Tuning a nanobody against a TfoX C-terminal domain-containing protein

A glutamate on one of the target's helices stands out at this site, forming both a salt bridge and a hydrogen bond with the starting nanobody. The target is a TfoX C-terminal domain-containing protein from Bacillota, possibly just one domain of it. All structures and binding effects described here are computed, not measured.

Target sequence: MVELSELPNIGKVLEQELINTGTRTPTELRNVGSKAAFLRIWENDHTACLSKLCALEGAIKGIRWHDLDETKKMELKSFYQTL

Starting nanobody: QVQLQESGGGLVQAGGSLRLSCAASERLNELISVGWFRQGPGKEREFAAAILLYRDTTYYADSVKGRFTISRDNDKNTVYLQMNSLKPDDTAVYYCAATTGYSRDKYPREDYYDYWGQGTQVTVSS

Modelled complex:
């Protein structure tokens, strides 16, 4: 059984935030995508920031969020700025 | 870049049903919302139905509420519009629209959607 907090960038707090908003497993996170999972959290907690969105994308890709390519980082930033 | 292709339009008798399909070139989890808009003869394009894909929250124009149902199939990258109890006034070109951004102020207005299909004709006869 693989837990969310076993993915890169996801600690116990973010794991609980994901579970509380309906994303319970790594497979579910990959299926819904970083933007959807982030929006579910952000709707409950507007202090959720861009770094959390990037953490989720990195977790889906299996890498540290600092290692996301620049195109993806810009895409996520643009999405975040629309909120 | 998101490309959208509508299908399922056609001619149907009043009281009948049609299901429209909107196939997306991206996985649906890359989209935030898909909407259906329609333009009847001599009329401006108007909102019909929309879905926020991240929550499956739906919104319907009053003129179609209770008769139309929007749904999705992630495996096929497709959003559907089930249209029941069709009336001659439902005759229109139906457009699928999508966006990858989020804006509470614009949802589900026409200017919220960045990507548009070519439209499919629905004709409801008396």
């Amino acid at each position: 059984m693989v837990e969310l907090s076993e993915l890169p960038n996801i600690g116990k707090v973010l794991e609980q935030e994901l579970i509380n908003t309906g994303t319970r497993t790594p497979t579910e996170l990959r299926n819904v995508g970083s933007k959807a999972a982030f929006l579910r959290i952000w709707e409950n907690d507007h202090t959720a920031c861009l770094s959390k969105l990037c953490a989720l994308e990195g977790a889906i890709k299996g890498i540290r969020w600092h290692d996301l390519d620049e195109t993806k980082k810009m895409e996520l930033k643009s999405f975040y700025q629309t909120l | 870049q998101v490309q959208l292709q509508e299908s399922g339009g056609g001619l149907v008798q009043a009281g009948g049903s049609l299901r429209l399909s909107c196939a997306a070139s991206e996985r649906l989890n890359e989209l935030i919302s898909v909407g259906w808009f329609r333009q009847g003869p001599g009329k401006e394009r108007e909102f019909a139905a929309a879905i926020l894909l991240y929550r499956d929250t739906t919104y319907y124009a009053d003129s179609v509420k209770g008769r139309f149902t929007i749904s999705r199939d992630n495996d096929k990258n497709t959003v559907y519009l089930q249209m029941n109890s069709l009336k001659p006034d439902d005759t229109a070109v139906y457009y699928c629209a999508a966006t990858t951004g989020y804006s509470r102020d614009k949802y589900p207005r026409e200017d919220y959607y960045d990507y548009w299909g070519q439209g499919t004709q629905v004709t409801v006869s008396s």

Residues are numbered sequentially along each chain, not by an antibody scheme. The glutamate is target E43, and its partners are R55 and Y54 in CDR2, the binder's second binding loop. Y54 also rests against target A36 and L39. In CDR1, N29 meets target R30, N31 and V32, E30 lies near the similarly charged target E75, and I32 leans on target F79. In CDR3, Y102 lies against target L39 and L83, with its backbone hydrogen-bonded to target T82.

1. Problem: G101D, in CDR3, would impair recognition of the target. True? Solution: True, recognition is predicted to suffer. Binder G101 only grazes target T82, and the aspartate variant cannot be placed reliably on the target. The added charge or bulk may be awkward in this version of the loop, but the contacts do not settle the cause. The starting design stays.

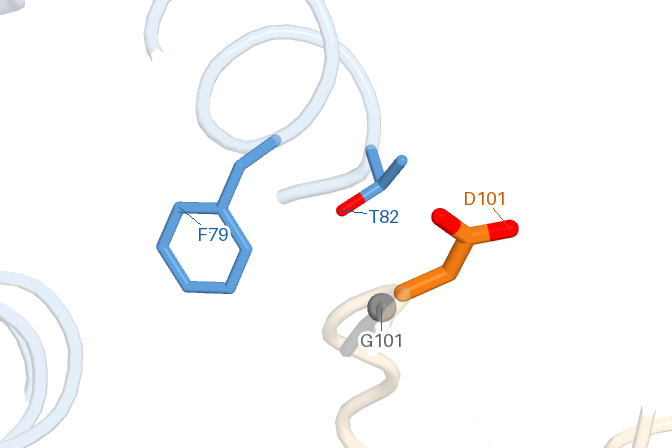
G101D laid onto the earlier design's pose near target F79 and T82, with the old side chain gray, the new one orange and target residues blue. Here and below, any dashes link polar atoms that lie close in one sampled model; the text counts only contacts that most of the models share.

2. Problem: Can L31F, in CDR1, be regarded as beneficial for engagement of the target? Solution: No, it is predicted to be inconsequential. Neither leucine nor phenylalanine keeps a steady contact with the target, so the larger ring seems to have nothing to grip. The mutation is not kept.

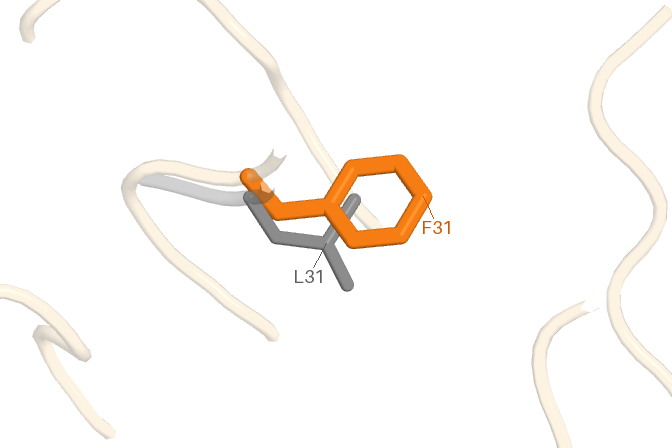
L31F, with no target residue close enough to be drawn.

3. Problem: Is R104K, in CDR3, harmful or helpful to the complex? Solution: Neither; the modelled effect is roughly neutral. Both side chains are long and positively charged, and neither engages the target consistently. The binder keeps R104.

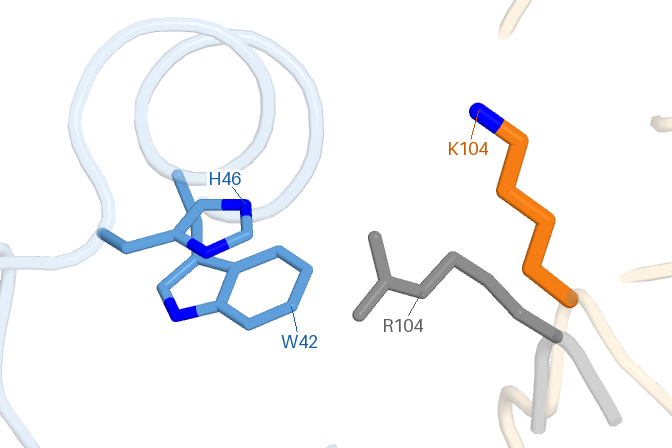
R104K, shown with target W42 and H46.

4. Problem: Up, down, or flat: binding after T100L/Y102E/R104T, all in CDR3? Solution: Down, by prediction. Beforehand, binder T100 brushes target F79, Y102 lies against target L39 and L83, and R104 has no lasting partner. The variant has no dependable binding position. Putting a charged glutamate against leucines is a plausible cause, though the three mutations are not separated. All are dropped.

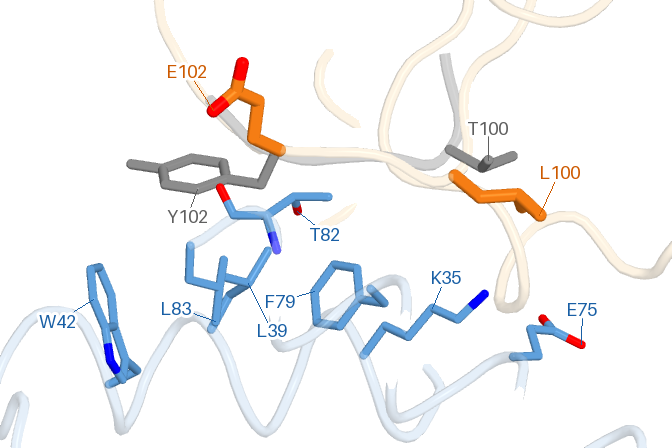
Y102E and T100L, with target residues including L39, W42, F79 and L83.

5. Problem: R55N, in CDR2, would impair recognition of the target. True? Solution: Not true; predicted recognition stays about steady. Binder R55 forms a salt bridge with target E43, which the shorter, neutral asparagine hardly reaches. The bridge apparently adds little, as often happens when water competes for the charges. With no gain from the swap, R55 remains.

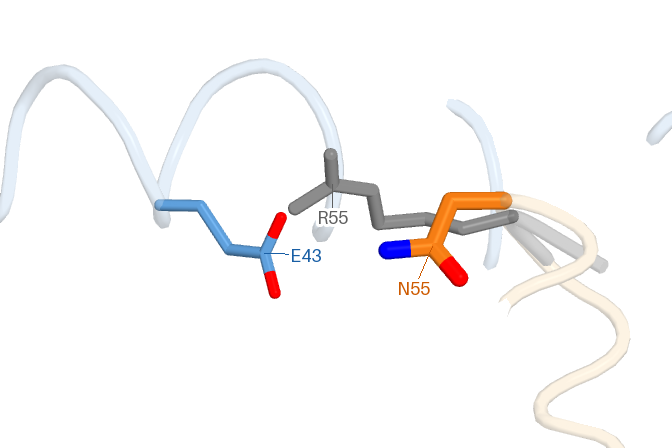
R55N, shown with target E43.

6. Problem: Can L53W, in CDR2, be regarded as beneficial for engagement of the target? Solution: Yes, it is predicted to be beneficial. The leucine has no consistent contact, whereas the tryptophan settles against target V32 and A36 and hydrogen-bonds through its backbone to target R40. Its broad ring probably covers small nonpolar side chains that leucine misses. Elsewhere, binder E30 gains a salt bridge with target K72 but approaches the negative target E57, and binder Y102 comes against target E43. Hydrogen bonds from binder N29 to the target N31 backbone and from binder Y54 to target E43 are lost. This becomes the best design so far.

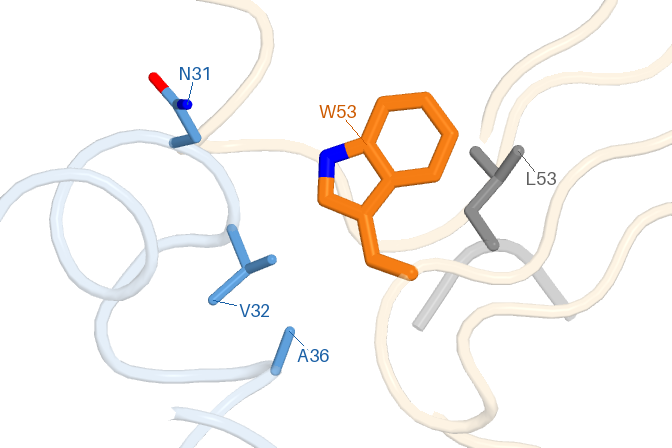
L53W, shown with target N31, V32 and A36.

7. Problem: Is E30Y, in CDR1, harmful or helpful to the complex? Solution: Harmful, and by a large predicted margin. Binder E30 has mixed surroundings, bridging to target K72 while sitting near the negative target E57 and E75. With tyrosine there, no convincing complex emerges. In this version of the binder, losing the bridge may outweigh the relief from repulsion, or the ring may fit poorly. The best design so far is unchanged.

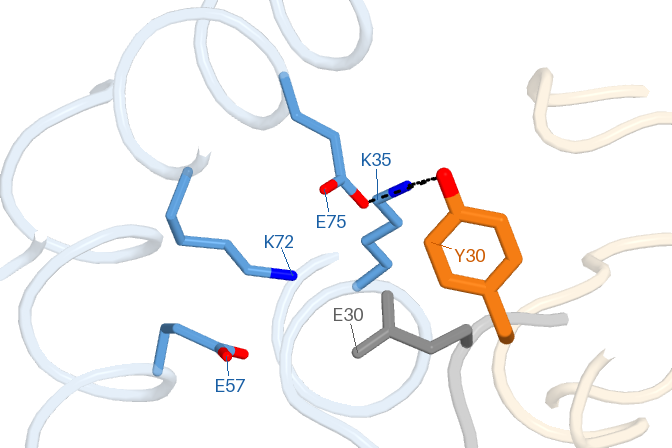
E30Y, shown with target K35, E57, K72 and E75.

8. Problem: Up, down, or flat: binding after E30Y/L31F/E110P, spanning CDR1 and CDR3? Solution: Up, by prediction. Binder Y30 gives up the bridge to target K72, but rests against target E75 without charge repulsion and hydrogen-bonds through its backbone to target K35. Binder position 31 loses a faint touch on target V32, and position 110 has no steady contact before or after. Since E30Y alone fares badly, L31F, E110P or both appear to make the tyrosine workable, perhaps by shaping the loops. All three are carried forward.

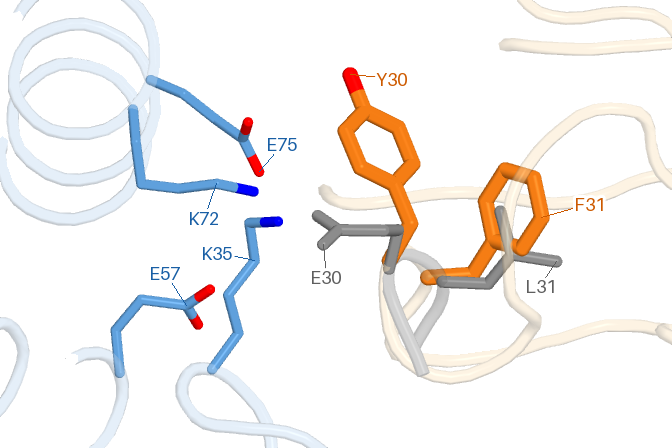
E30Y and L31F, shown with target K35, E57, K72 and E75.

9. Problem: Y30W/Y54R/Y102V, one mutation in each binding loop, would impair recognition of the target. True? Solution: True, and the predicted impairment is severe. In the best design so far, binder Y30 meets target K35 and E75, and Y54 covers target A36, L39 and E43. Binder Y102 now nestles among target L39, W42, E43 and L83, with a hydrogen bond to E43. Replacing all three tyrosines leaves no trustworthy pose, probably because so much fitted surface changes, but no single mutation can be blamed. The tyrosines stay.

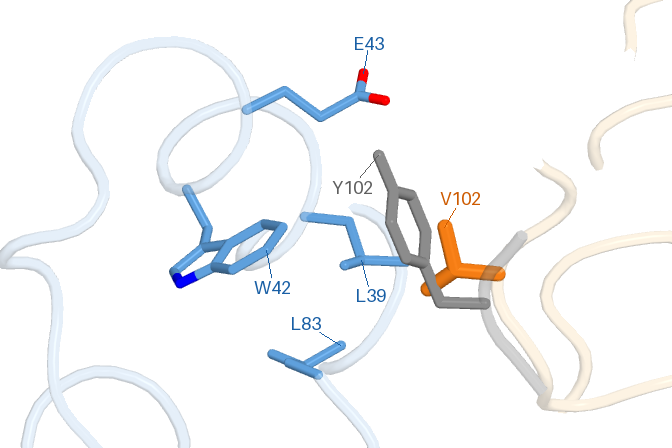
Y102V laid onto the earlier design's pose, with target L39, W42, E43 and L83.

10. Problem: Can D56E/R104A, in CDR2 and CDR3, be regarded as beneficial for engagement of the target? Solution: No, it is predicted to be highly detrimental. Binder D56 only skims target R40, and binder R104 has no stable contact, yet the variant's placement becomes uncertain. The contacts do not explain so large a loss. Neither mutation is kept.

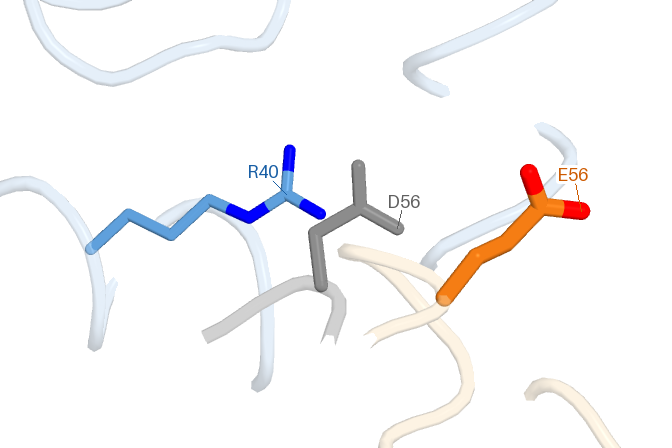
D56E laid onto the earlier design's pose, with target R40.

11. Problem: Is Y54F/D56E, within CDR2, harmful or helpful to the complex? Solution: Very harmful, as modelled. Binder Y54 lies across target A36, L39 and E43, and D56 is at the fringe of target R40. Removing a hydroxyl from one and lengthening the other by a carbon look like mild changes, but no reliable complex results. D56E also appears in trial 10, which makes it a suspect without clearing Y54F. Both are discarded.

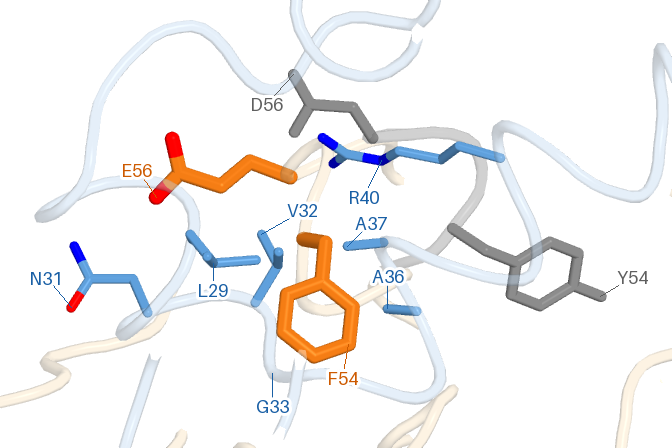
Y54F and D56E laid onto the earlier design's pose, with target residues including V32, A36 and R40.

12. Problem: Up, down, or flat: binding after I32Y/W53V/Y54F, in CDR1 and CDR2? Solution: Sharply down, by prediction. Binder I32 fits against target K35 and L39, W53 against target V32 and A36, and Y54 against target A36, L39 and E43. The variant finds no well-defined position. Tyrosine may crowd the isoleucine's space, and valine may fall short of the surface that tryptophan covers, but these effects cannot be told apart from that of Y54F. None is adopted.

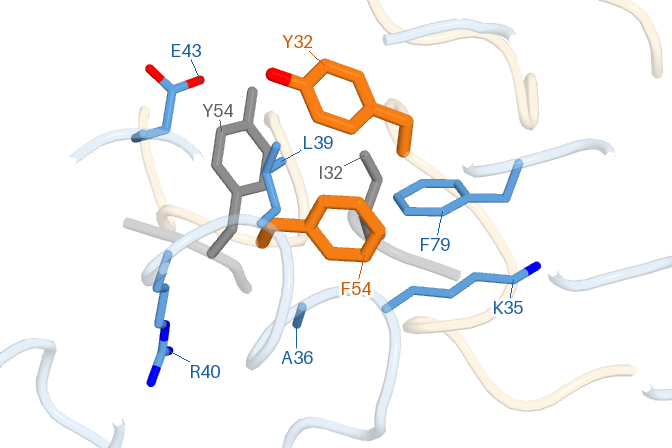
Y54F and I32Y, shown with target K35, A36, L39, R40, E43 and F79.

13. Problem: K106G, in CDR3, would impair recognition of the target. True? Solution: Not true; recognition is predicted to improve. Neither lysine nor glycine holds a contact with the target, so direct interactions do not account for the gain. Glycine might let the loop take a more suitable shape. K106G joins the best design so far.

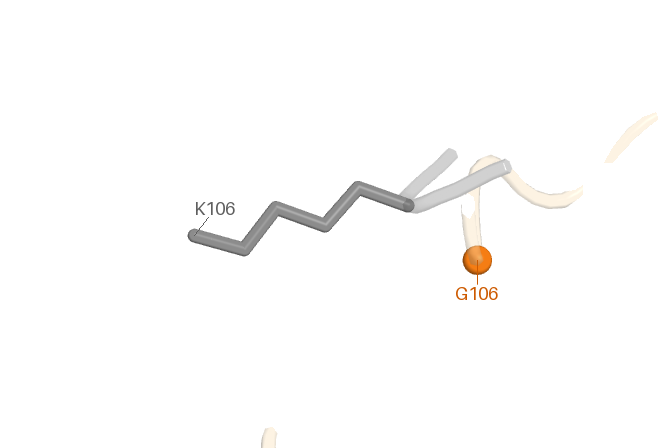
K106G, with no target residue near enough to be drawn.

14. Problem: Can G101K/D105G, in CDR3, be regarded as beneficial for engagement of the target? Solution: Yes, the computed effect is beneficial. Neither position has a steady target partner before or after. The pair makes the loop more positive and moves a glycine along it, and either change could matter. Alongside trial 1, this suggests that binder position 101 can accept a side chain, depending on its charge or neighbours. Both mutations are carried forward.

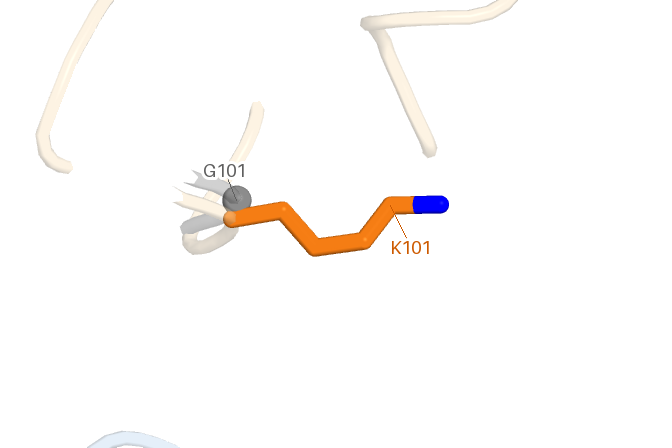
G101K, with no target residue within drawing range.

15. Problem: Is Y30R/W53L/Y102F, across all three loops, harmful or helpful to the complex? Solution: Harmful, with a large predicted loss. Binder Y30 had rested on target E75, W53 had covered target A36, and Y102 had hydrogen-bonded to target E43. The variant cannot be positioned with confidence. Undoing the favourable L53W probably contributes, and losing the ring at position 30 or the hydroxyl at 102 may add to the cost. The mutations are set aside.

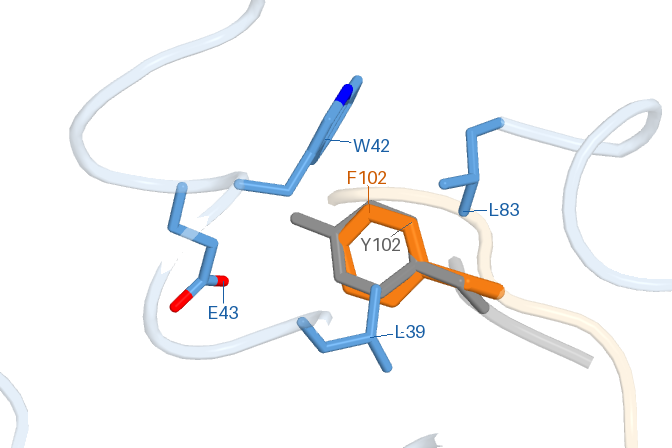
Y102F, shown with target L39, W42, E43 and L83.

16. Problem: Up, down, or flat: binding after Y102M, in CDR3? Solution: Far down, by prediction. Methionine still touches target L39 and E43, but loses the tyrosine's contact with target W42 and L83 and its hydrogen bond to E43. This single mutation suggests that a flexible nonpolar chain cannot stand in for a broad ring with a polar tip. Y102 is retained.

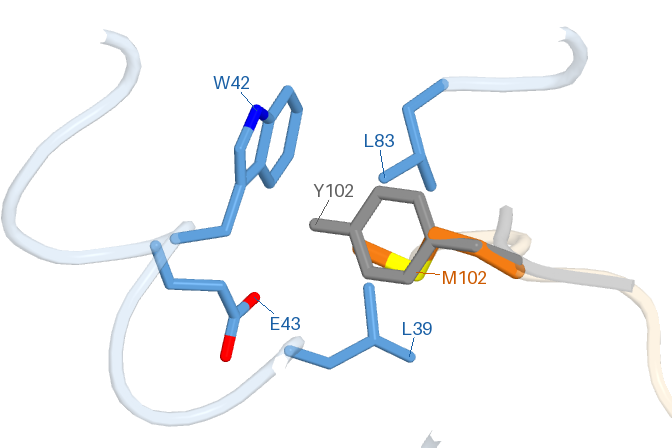
Y102M, shown with target L39, W42, E43 and L83.

The best design overall comes from trial 14 and carries E30Y/L31F/L53W/G101K/D105G/K106G/E110P. It is predicted to bind far better than the starting nanobody, and its interface is modelled with confidence.

Final sequence: QVQLQESGGGLVQAGGSLRLSCAASERLNYFISVGWFRQGPGKEREFAAAILWYRDTTYYADSVKGRFTISRDNDKNTVYLQMNSLKPDDTAVYYCAATTKYSRGGYPRPDYYDYWGQGTQVTVSS

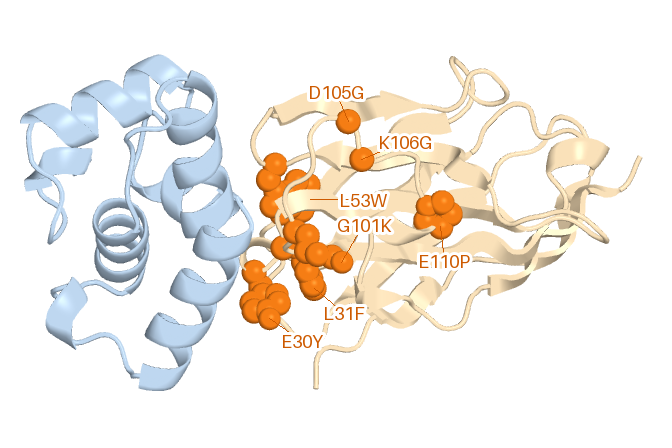
The whole final complex, with the target pale blue, the binder pale orange and side chains that differ from the start as orange spheres.

The predictions favor aromatic side chains spread over this mostly helical site. The clearest cases are a tryptophan at binder position 53, covering target A36 with a backbone hydrogen bond to R40, and a tyrosine at 102, lying among target L39, W42 and L83 and hydrogen-bonding to E43. Binder Y54 and the nonpolar I32 also meet target L39, though neither is tested alone. A tyrosine at binder position 30 suits target E75, but is favored only in the company of L31F/E110P. Binder N29 and framework N74 add untested contacts around target R30 to G33, while the salt bridge from binder R55 appears dispensable.

Away from direct contact, the predictions favor K106G and the pair G101K/D105G in the binder's CDR3. They disfavor replacing Y102, changing several interface aromatics at once, placing aspartate at 101 in the starting loop, and both combinations containing D56E.